# Design review: a nanobody against UPF0102 protein SO_0299

The nanobody covered a patch of the gammaproteobacterial UPF0102 protein SO_0299 formed by the N-terminal helix, a neighbouring strand and nearby loops. All structures and binding effects here were computed and would need experiments to confirm them.

Target sequence: MTLGQQAESLAQSYLEQQGLSFVERNVRYPFGEIDLVMRHKKYWVFVEVKYRSANQFGGAIQALSKAQIGRIRMAASHYLQSHKLDVPCRFDVVAIEDTQIQWLVDAF

Starting binder: QLQLVESGGGLVQAGGSMRLSCAASRNVDAYYIGWHRQAPGKQRELVAKIFLGEIDYADSVKGRFTISRDNTKNTVYLQMNSLKVEDTAVYYCAAVLISDFKPYWGQGTQVTVSS

Predicted structure:
Amino acid sequence: MTLGQQAESLAQSYLEQQGLSFVERNVRYPFGEIDLVMRHKKYWVFVEVKYRSANQFGGAIQALSKAQIGRIRMAASHYLQSHKLDVPCRFDVVAIEDTQIQWLVDAF
Amino acid sequence: QLQLVESGGGLVQAGGSMRLSCAASRNVDAYYIGWHRQAPGKQRELVAKIFLGEIDYADSVKGRFTISRDNTKNTVYLQMNSLKVEDTAVYYCAAVLISDFKPYWGQGTQVTVSS
């Protein structure tokens, strides 16, 4: 299991413990991808997982670029359309660095 | 509820070797396991870690220290070779569990390196 897959599994477990329900992971299109698809009440939650793979003691997790945000938004829009979902949605970020997990609700 | 107990510390001559152990009171799935140390008058610093299955070391110990894990014994080790007086500190193990995402710390074990 790759480091990215481990981080995604950890983020899924974390969010489930916070009361979200898992739908799907690793949704990939030629134009973008979604790490996790979760649900909270009637919201469909598209989650980007960020992690620091280990190379520094202390430091910041990289911010998402505007281009990356755009690709995630396109992927989510296509996902909703292709599944015929007319539902509220939001975009969350889960950031994992050593002992810390940060969950940024509605991050973009 | 989880207890982490360090052992294996003591007095050792510079250039010597020592192995620290950190035993967990039960089988646990940790996504972070780290050895930290605190020298007199200094802040606690990270020495070695296993984070999401990847191992990393502070620059000051690279090539001399090795972190390892024995899942059958619920124990994490720190093998310390070519010890220096500057390695004198209380060594703590720390873990963050997948089950509750909370950090747990041991009580520490003293390592003293004499010249």
């Amino acid at each position: 299991m790759t480091l990215g897959q481990q981080a995604e599994s950890l983020a899924q477990s974390y969010l489930e413990q916070q009361g979200l329900s898992f739908v799907e992971r690793n949704v990939r299109y030629p134009f973008g991808e979604i790490d996790l698809v979760m649900r909270h009440k009637k919201y469909w939650v598209f989650v980007e997982v960020k992690y620091r793979s280990a190379n520094q003691f202390g430091g910041a997790i990289q911010a998402l670029s505007k281009a990356q945000i755009g690709r995630i938004r396109m992927a989510a829009s296509h996902y909703l359309q292709s599944h015929k979902l007319d539902v509220p949605c939001r975009f969350d970020v889960v950031a994992i660095e050593d002992t810390q997990i940060q969950w940024l609700v509605d991050a973009f | 509820q989880l207890q982490l107990v360090e052992s294996g510390g003591g007095l050792v001559q510079a250039g010597g070797s020592m192995r620290l152990s950190c035993a967990a009171s039960r089988n646990v799935d940790a996504y972070y396991i780290g050895w930290h140390r605190q020298a007199p008058g200094k802040q606690r610093e990270l020495v070695a870690k296993i984070f999401l299955g990847e191992i990393d070391y502070a620059d000051s110990v690279k090539g001399r220290f090795t972190i390892s894990r024995d899942n059958t014994k619920n124990t994490v080790y720190l093998q310390m070779n070519s010890l220096k007086v500057e390695d004198t500190a209380v060594y703590y193990c720390a873990a963050v569990l997948i089950s509750d995402f909370k950090p747990y710390w041991g009580q520490g074990t003293q390592v003293t390196v004499s010249s």

Numbering runs sequentially along each chain rather than by an antibody scheme. At the start, the binder's CDR3 lay against the helix, CDR1 spanned target L10, I101, D98 and T99, and CDR2 reached from L3 to D98. Each round was built on and compared with the incumbent, the best design so far.

## 1. Y32V and F51R

With Y32V and F51R in place, the binder was predicted to fall far short of the incumbent. Binder Y32 in CDR1 had rested on target D98 and T99, and F51 in CDR2 on target R52, I96, E97 and D98. No reliable pose emerged, perhaps because two aromatic surfaces were lost together.

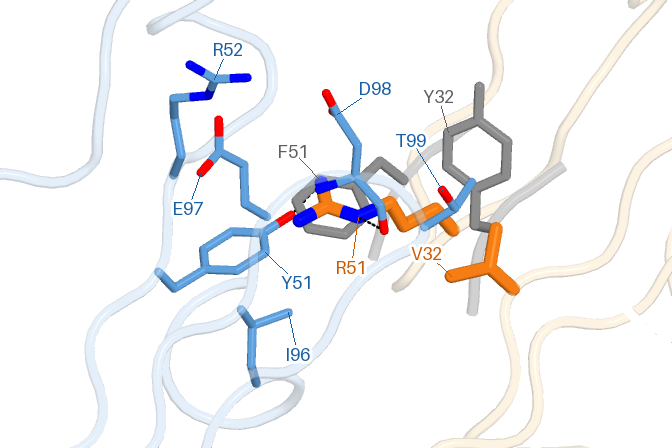
Binder swaps Y32V and F51R beside target R52, I96, D98 and T99, with old side chains gray, new ones orange and target residues blue. These views use one predicted model apiece and draw its polar contacts as dashes; the discussion ignores those that don't recur across predictions.

## 2. Y32R and F101M

Following Y32R and F101M, predicted binding was sharply reduced. Binder F101 in CDR3 had nestled among target L10, S13, Y14, Q17 and I101, a site that flexible methionine might fill poorly. Arginine near target D98 offered a complementary charge, but the variant could not be placed with confidence.

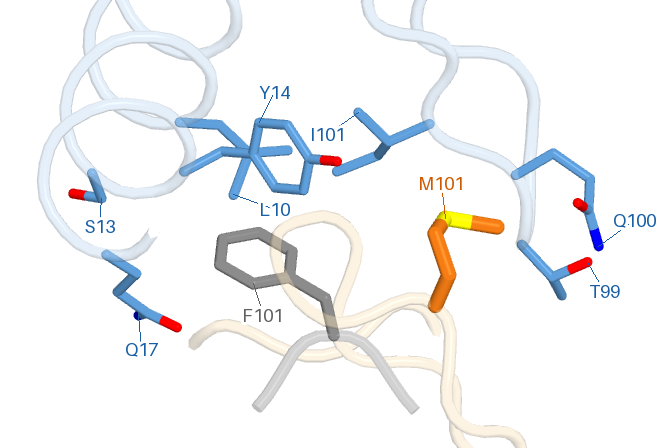
Binder F101M, overlaid on the earlier pose, among target L10, Y14, Q17 and I101.

## 3. D56R and V96H

After D56R and V96H, the binder showed a large loss in computed affinity. Its D56 in CDR2 had lacked a steady partner, while V96 in CDR3 had leaned on target T99. Histidine may have crowded that spot, though the uncertain pose left either swap suspect.

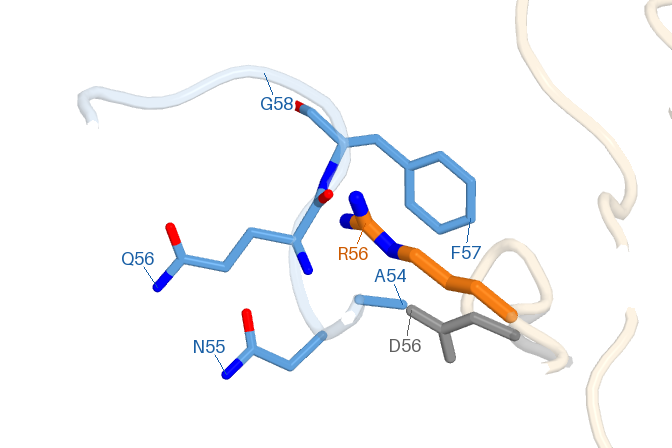
Binder D56R, overlaid on the earlier pose, near target A54, Q56 and F57.

## 4. K49H and F101M

The K49H and F101M variant was assessed next, and its modelled binding was far weaker than the incumbent's. Binder K49 in CDR2 had formed a salt bridge with target D98, which a shorter, mostly neutral histidine would struggle to keep. The F101 ring was also gone, and no dependable pose remained.

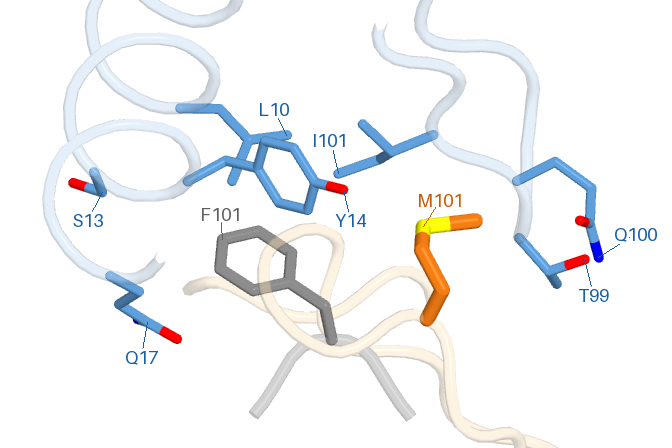
Binder F101M, superimposed on the earlier pose, beside target L10, S13, Y14 and Q17.

## 5. V28F and A58L

Introducing V28F and A58L raised the predicted affinity, and this variant became the incumbent. Neither binder position, in CDR1 and CDR2 respectively, touched the target steadily before or after. The contacts did not explain why the larger hydrophobic pair helped.

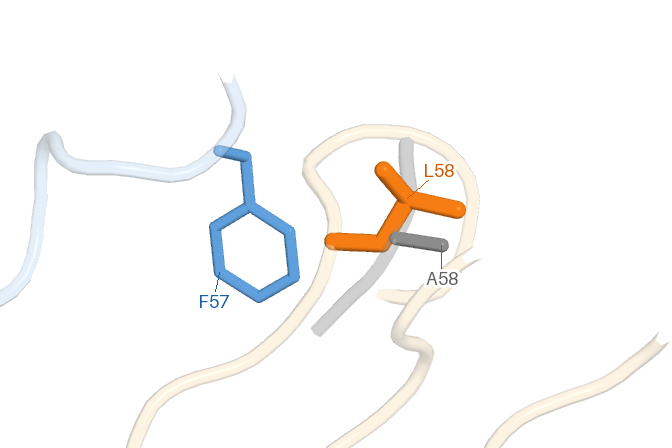
Binder A58L near target F57.

## 6. F51K and F101V

With F51K and F101V in place, the binder was predicted to underperform the incumbent by a wide margin. Its F51 had covered target I96 and D98, and its F101 had bridged the helix and strand. The pose became unreliable, plausibly because neither lysine nor the small valine could replace a ring's packing.

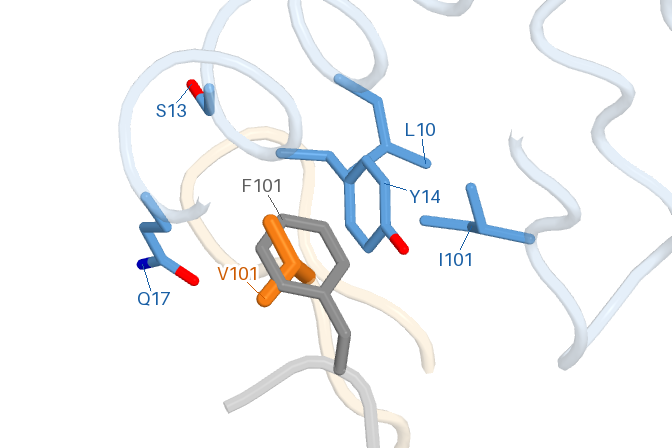
Binder F101V among target L10, S13, Y14, Q17 and I101.

## 7. Y31D and I98Y

Following Y31D and I98Y, computed binding dropped steeply. Binder Y31 in CDR1 had lain against target L10 and I101, while I98 in CDR3 had made a backbone hydrogen bond to target Q17. No clear pose survived; burying aspartate against two hydrophobic residues was a likely cost.

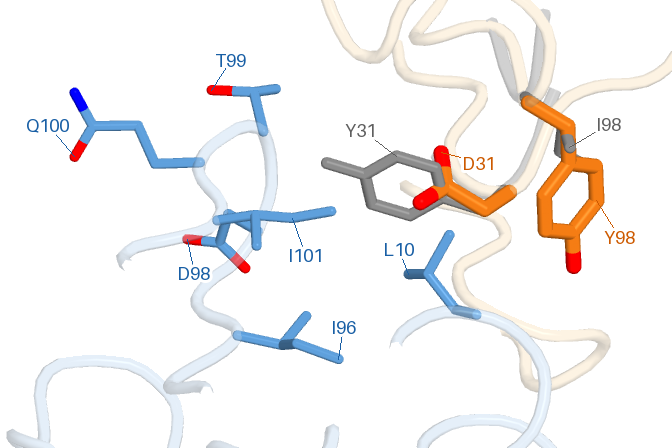
Binder Y31D and I98Y near target L10, I96 and I101.

## 8. Y31K and G53H

After Y31K and G53H, predicted affinity was far below the incumbent's. Lysine put a charge where the binder had met target L10 and I101, and histidine added bulk at a CDR2 glycine that had only grazed target Q6. Either could have accounted for the unresolved pose.

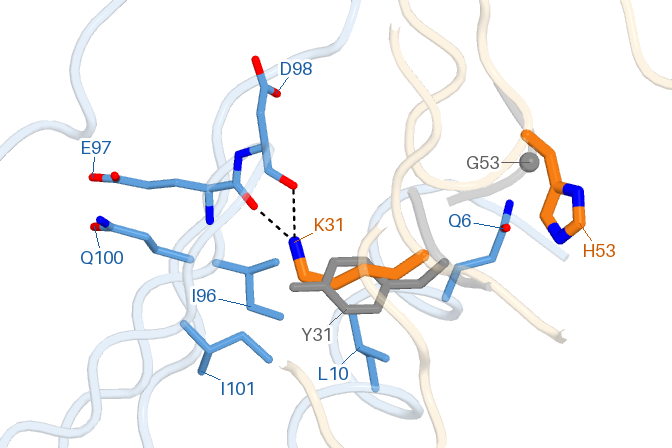
Binder Y31K and G53H near target Q6, L10 and I101.

## 9. Y32K and D56Y

For the Y32K and D56Y variant, modelled binding was much weaker than the incumbent's. Binder D56 had merely brushed target A54, whereas Y32 had sat against target D98 and T99. Although no trustworthy pose emerged, the result suggested that positive charge was no substitute for the tyrosine ring.

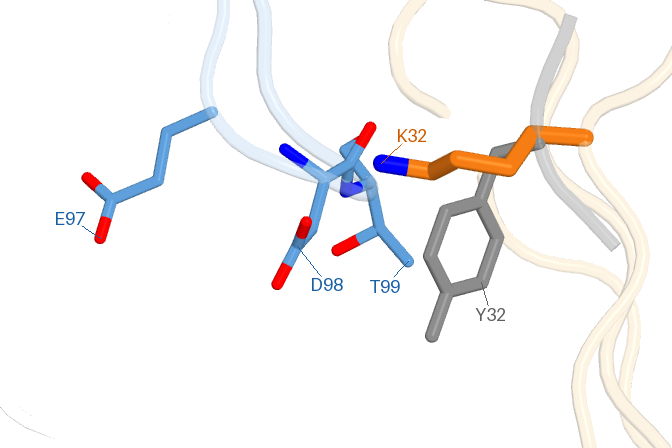
Binder Y32K, overlaid on the earlier pose, beside target E97, D98 and T99.

## 10. Y31R and Y57K

Introducing Y31R and Y57K greatly lowered the expected affinity. Binder Y57 in CDR2 had made no lasting contact, so losing Y31 from target L10 and I101 seemed the likelier cause. The new side chains could not be placed reliably.

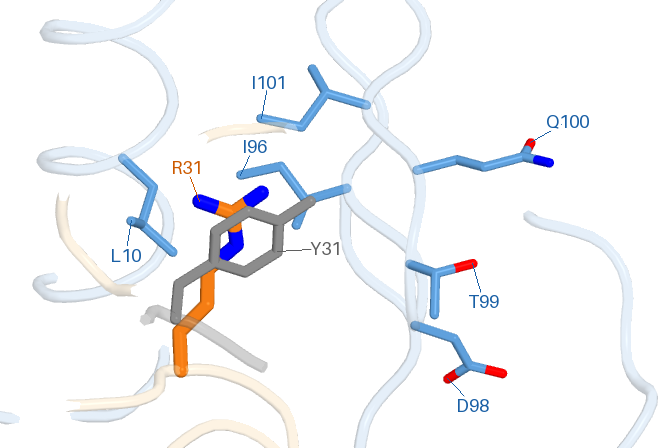
Binder Y31R near target L10, D98 and I101.

## 11. L52R and G53A

With L52R and G53A in place, the binder was predicted to trail far behind the incumbent. Its L52 in CDR2 had packed against target L3 and A7, with a backbone hydrogen bond to Q6. The pose was left uncertain: arginine may have suited this nonpolar patch poorly, or alanine may have strained the turn.

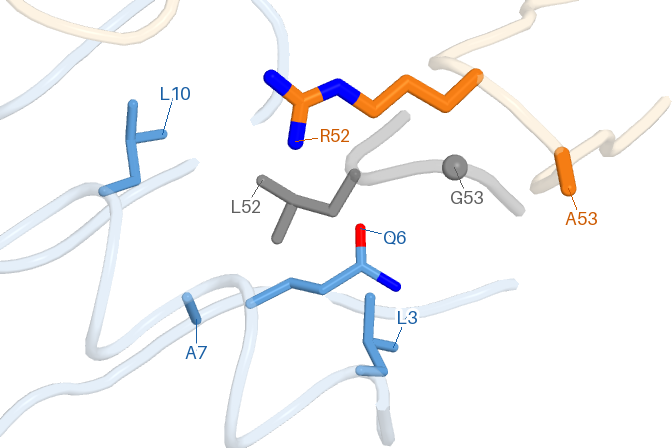
Binder L52R and G53A, overlaid on the earlier pose, against target L3, Q6, A7 and L10.

## 12. Y31N and E54L

Following Y31N and E54L, predicted binding was greatly reduced, with no convincing pose. Binder E54 in CDR2 had only skimmed target L3. Asparagine was neutral but small and polar, hinting that target L10 and I101 needed the bulk of binder Y31.

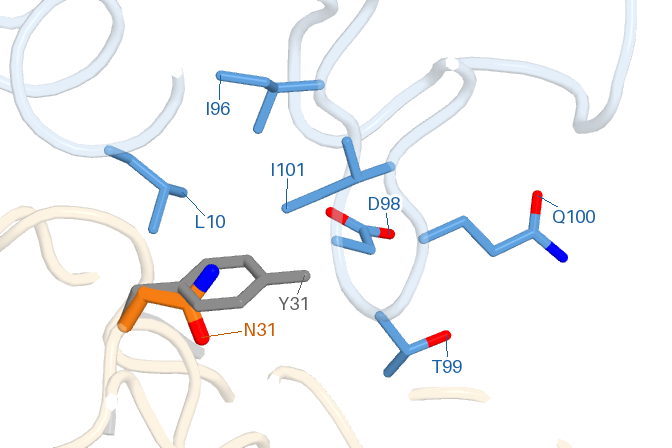
Binder Y31N near target L10, I96 and I101.

## 13. F51L and D56S

After F51L and D56S, the binder gained predicted affinity and became the incumbent. Its L51 touched target L3, R52, I96 and D98 only lightly, where F51 had packed against the last two. Binder S56, however, settled onto target A54 and F57, whereas D56 had just grazed A54. Binder K49 also gained packing with target F57, and binder L52 with target Q6. The smaller pair may have let CDR2 sit closer, but neither swap was tested alone.

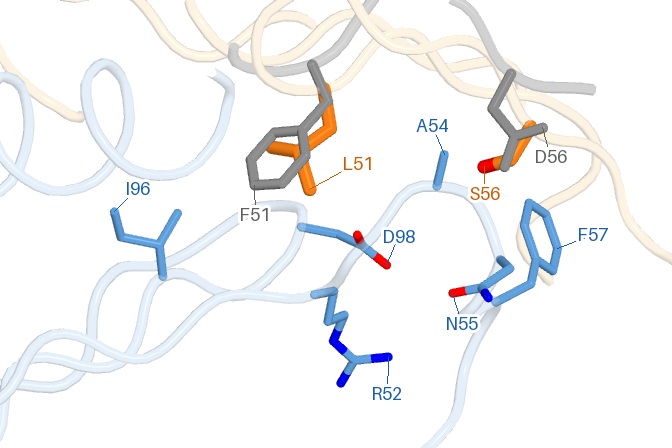
Binder F51L and D56S near target R52, A54, F57, I96 and D98.

## 14. Y31H and Y57N

The Y31H and Y57N variant had far weaker computed binding than the incumbent. Binder Y31 had covered target L10, I96 and I101, while binder Y57 had scarcely reached target F57. With no firm pose to inspect, one reading was that histidine's ring was too small and polar for that cluster.

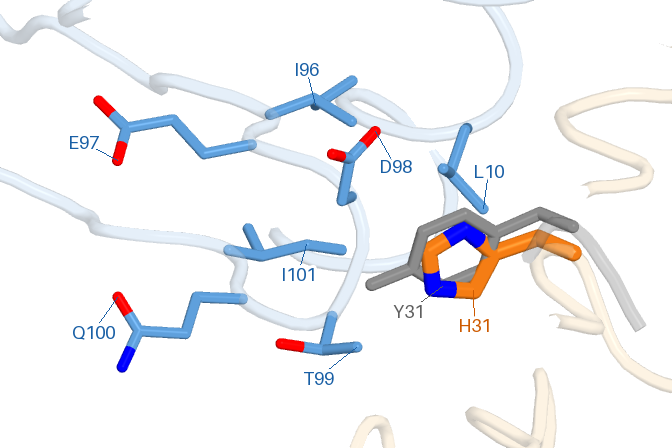
Binder Y31H beside target L10, I96 and I101.

## 15. E54F and I98Y

Introducing E54F and I98Y raised the predicted affinity, and both swaps were kept. Binder E54 had rested on target L3 alone, while F54 spread across T2, L3 and A54. Binder Y98 turned a glancing touch on target L10 into packing, and binder L52 regained its backbone hydrogen bond to target Q6. The rings probably covered more nonpolar surface. In hindsight, Y31D looked the likelier liability in round 7.

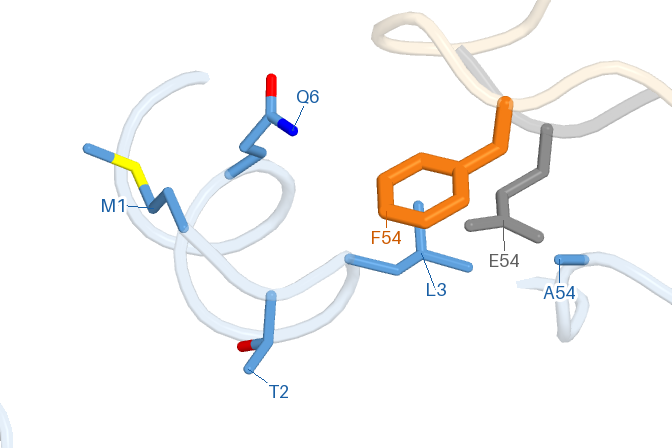
Binder E54F near target T2, L3 and A54.

## 16. L52F and F101I

With L52F and F101I in place, the binder was predicted to underperform the incumbent heavily. Its F52 still met target L3, Q6, A7 and L10 but lost the hydrogen bond. Isoleucine at binder position 101 kept target Y14 and I101 while giving up L10, S13 and Q17. Binder Y31 also left target I101, and binder S99 lost its backbone hydrogen bond to target Q17, suggesting a wider loosening.

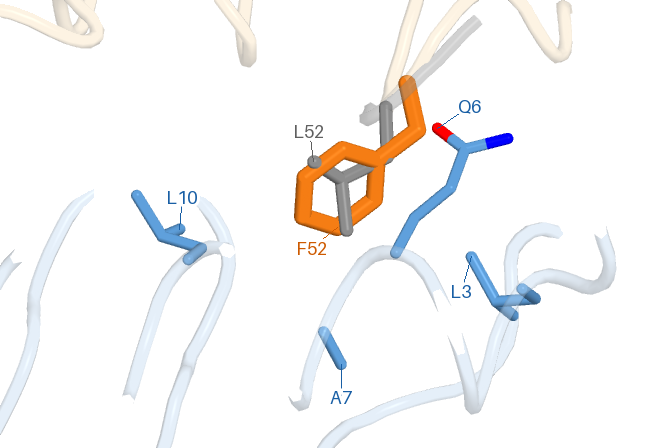
Binder L52F against target L3, Q6, A7 and L10.

## The best design and what the target favored

The round 15 design ranked best, carrying V28F, F51L, E54F, D56S, A58L and I98Y. Its predicted binding was far better than the start's, with a moderately confident interface.

Final binder: QLQLVESGGGLVQAGGSMRLSCAASRNFDAYYIGWHRQAPGKQRELVAKILLGFISYLDSVKGRFTISRDNTKNTVYLQMNSLKVEDTAVYYCAAVLYSDFKPYWGQGTQVTVSS

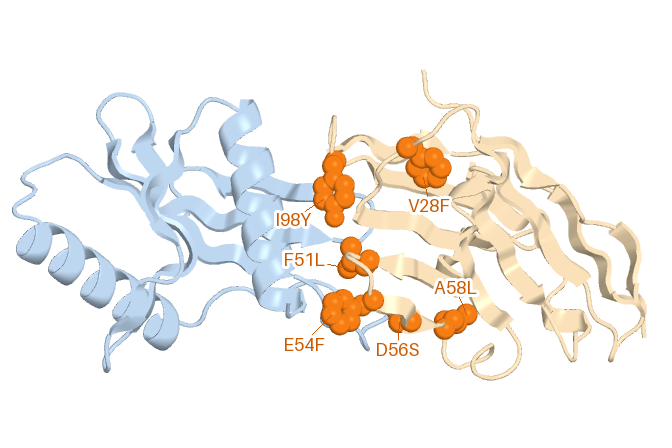
The final complex, with the target pale blue, the binder pale orange and side chains that differ from the start as orange spheres.

The predictions favored aromatic cover along the target's helix and strand: binder Y31 and F101 around target L10 and I101, Y98 on L10, and F54 on T2 and L3. Binder L52 supplied aliphatic packing and, like S99, a backbone hydrogen bond to the helix. On the loops, binder Y32 and V96 met target T99, and binder K49 paired with target D98. Target F57 gathered binder K49, the small S56, L58 and the framework residue L46.

The predictions disfavored variants that traded binder Y31, Y32 or F101 for smaller, non-aromatic or charged residues, removed the K49 charge, or put positive charge at binder positions 51, 52 or 56. Because every swap came paired with another, each single-position preference remained an inference.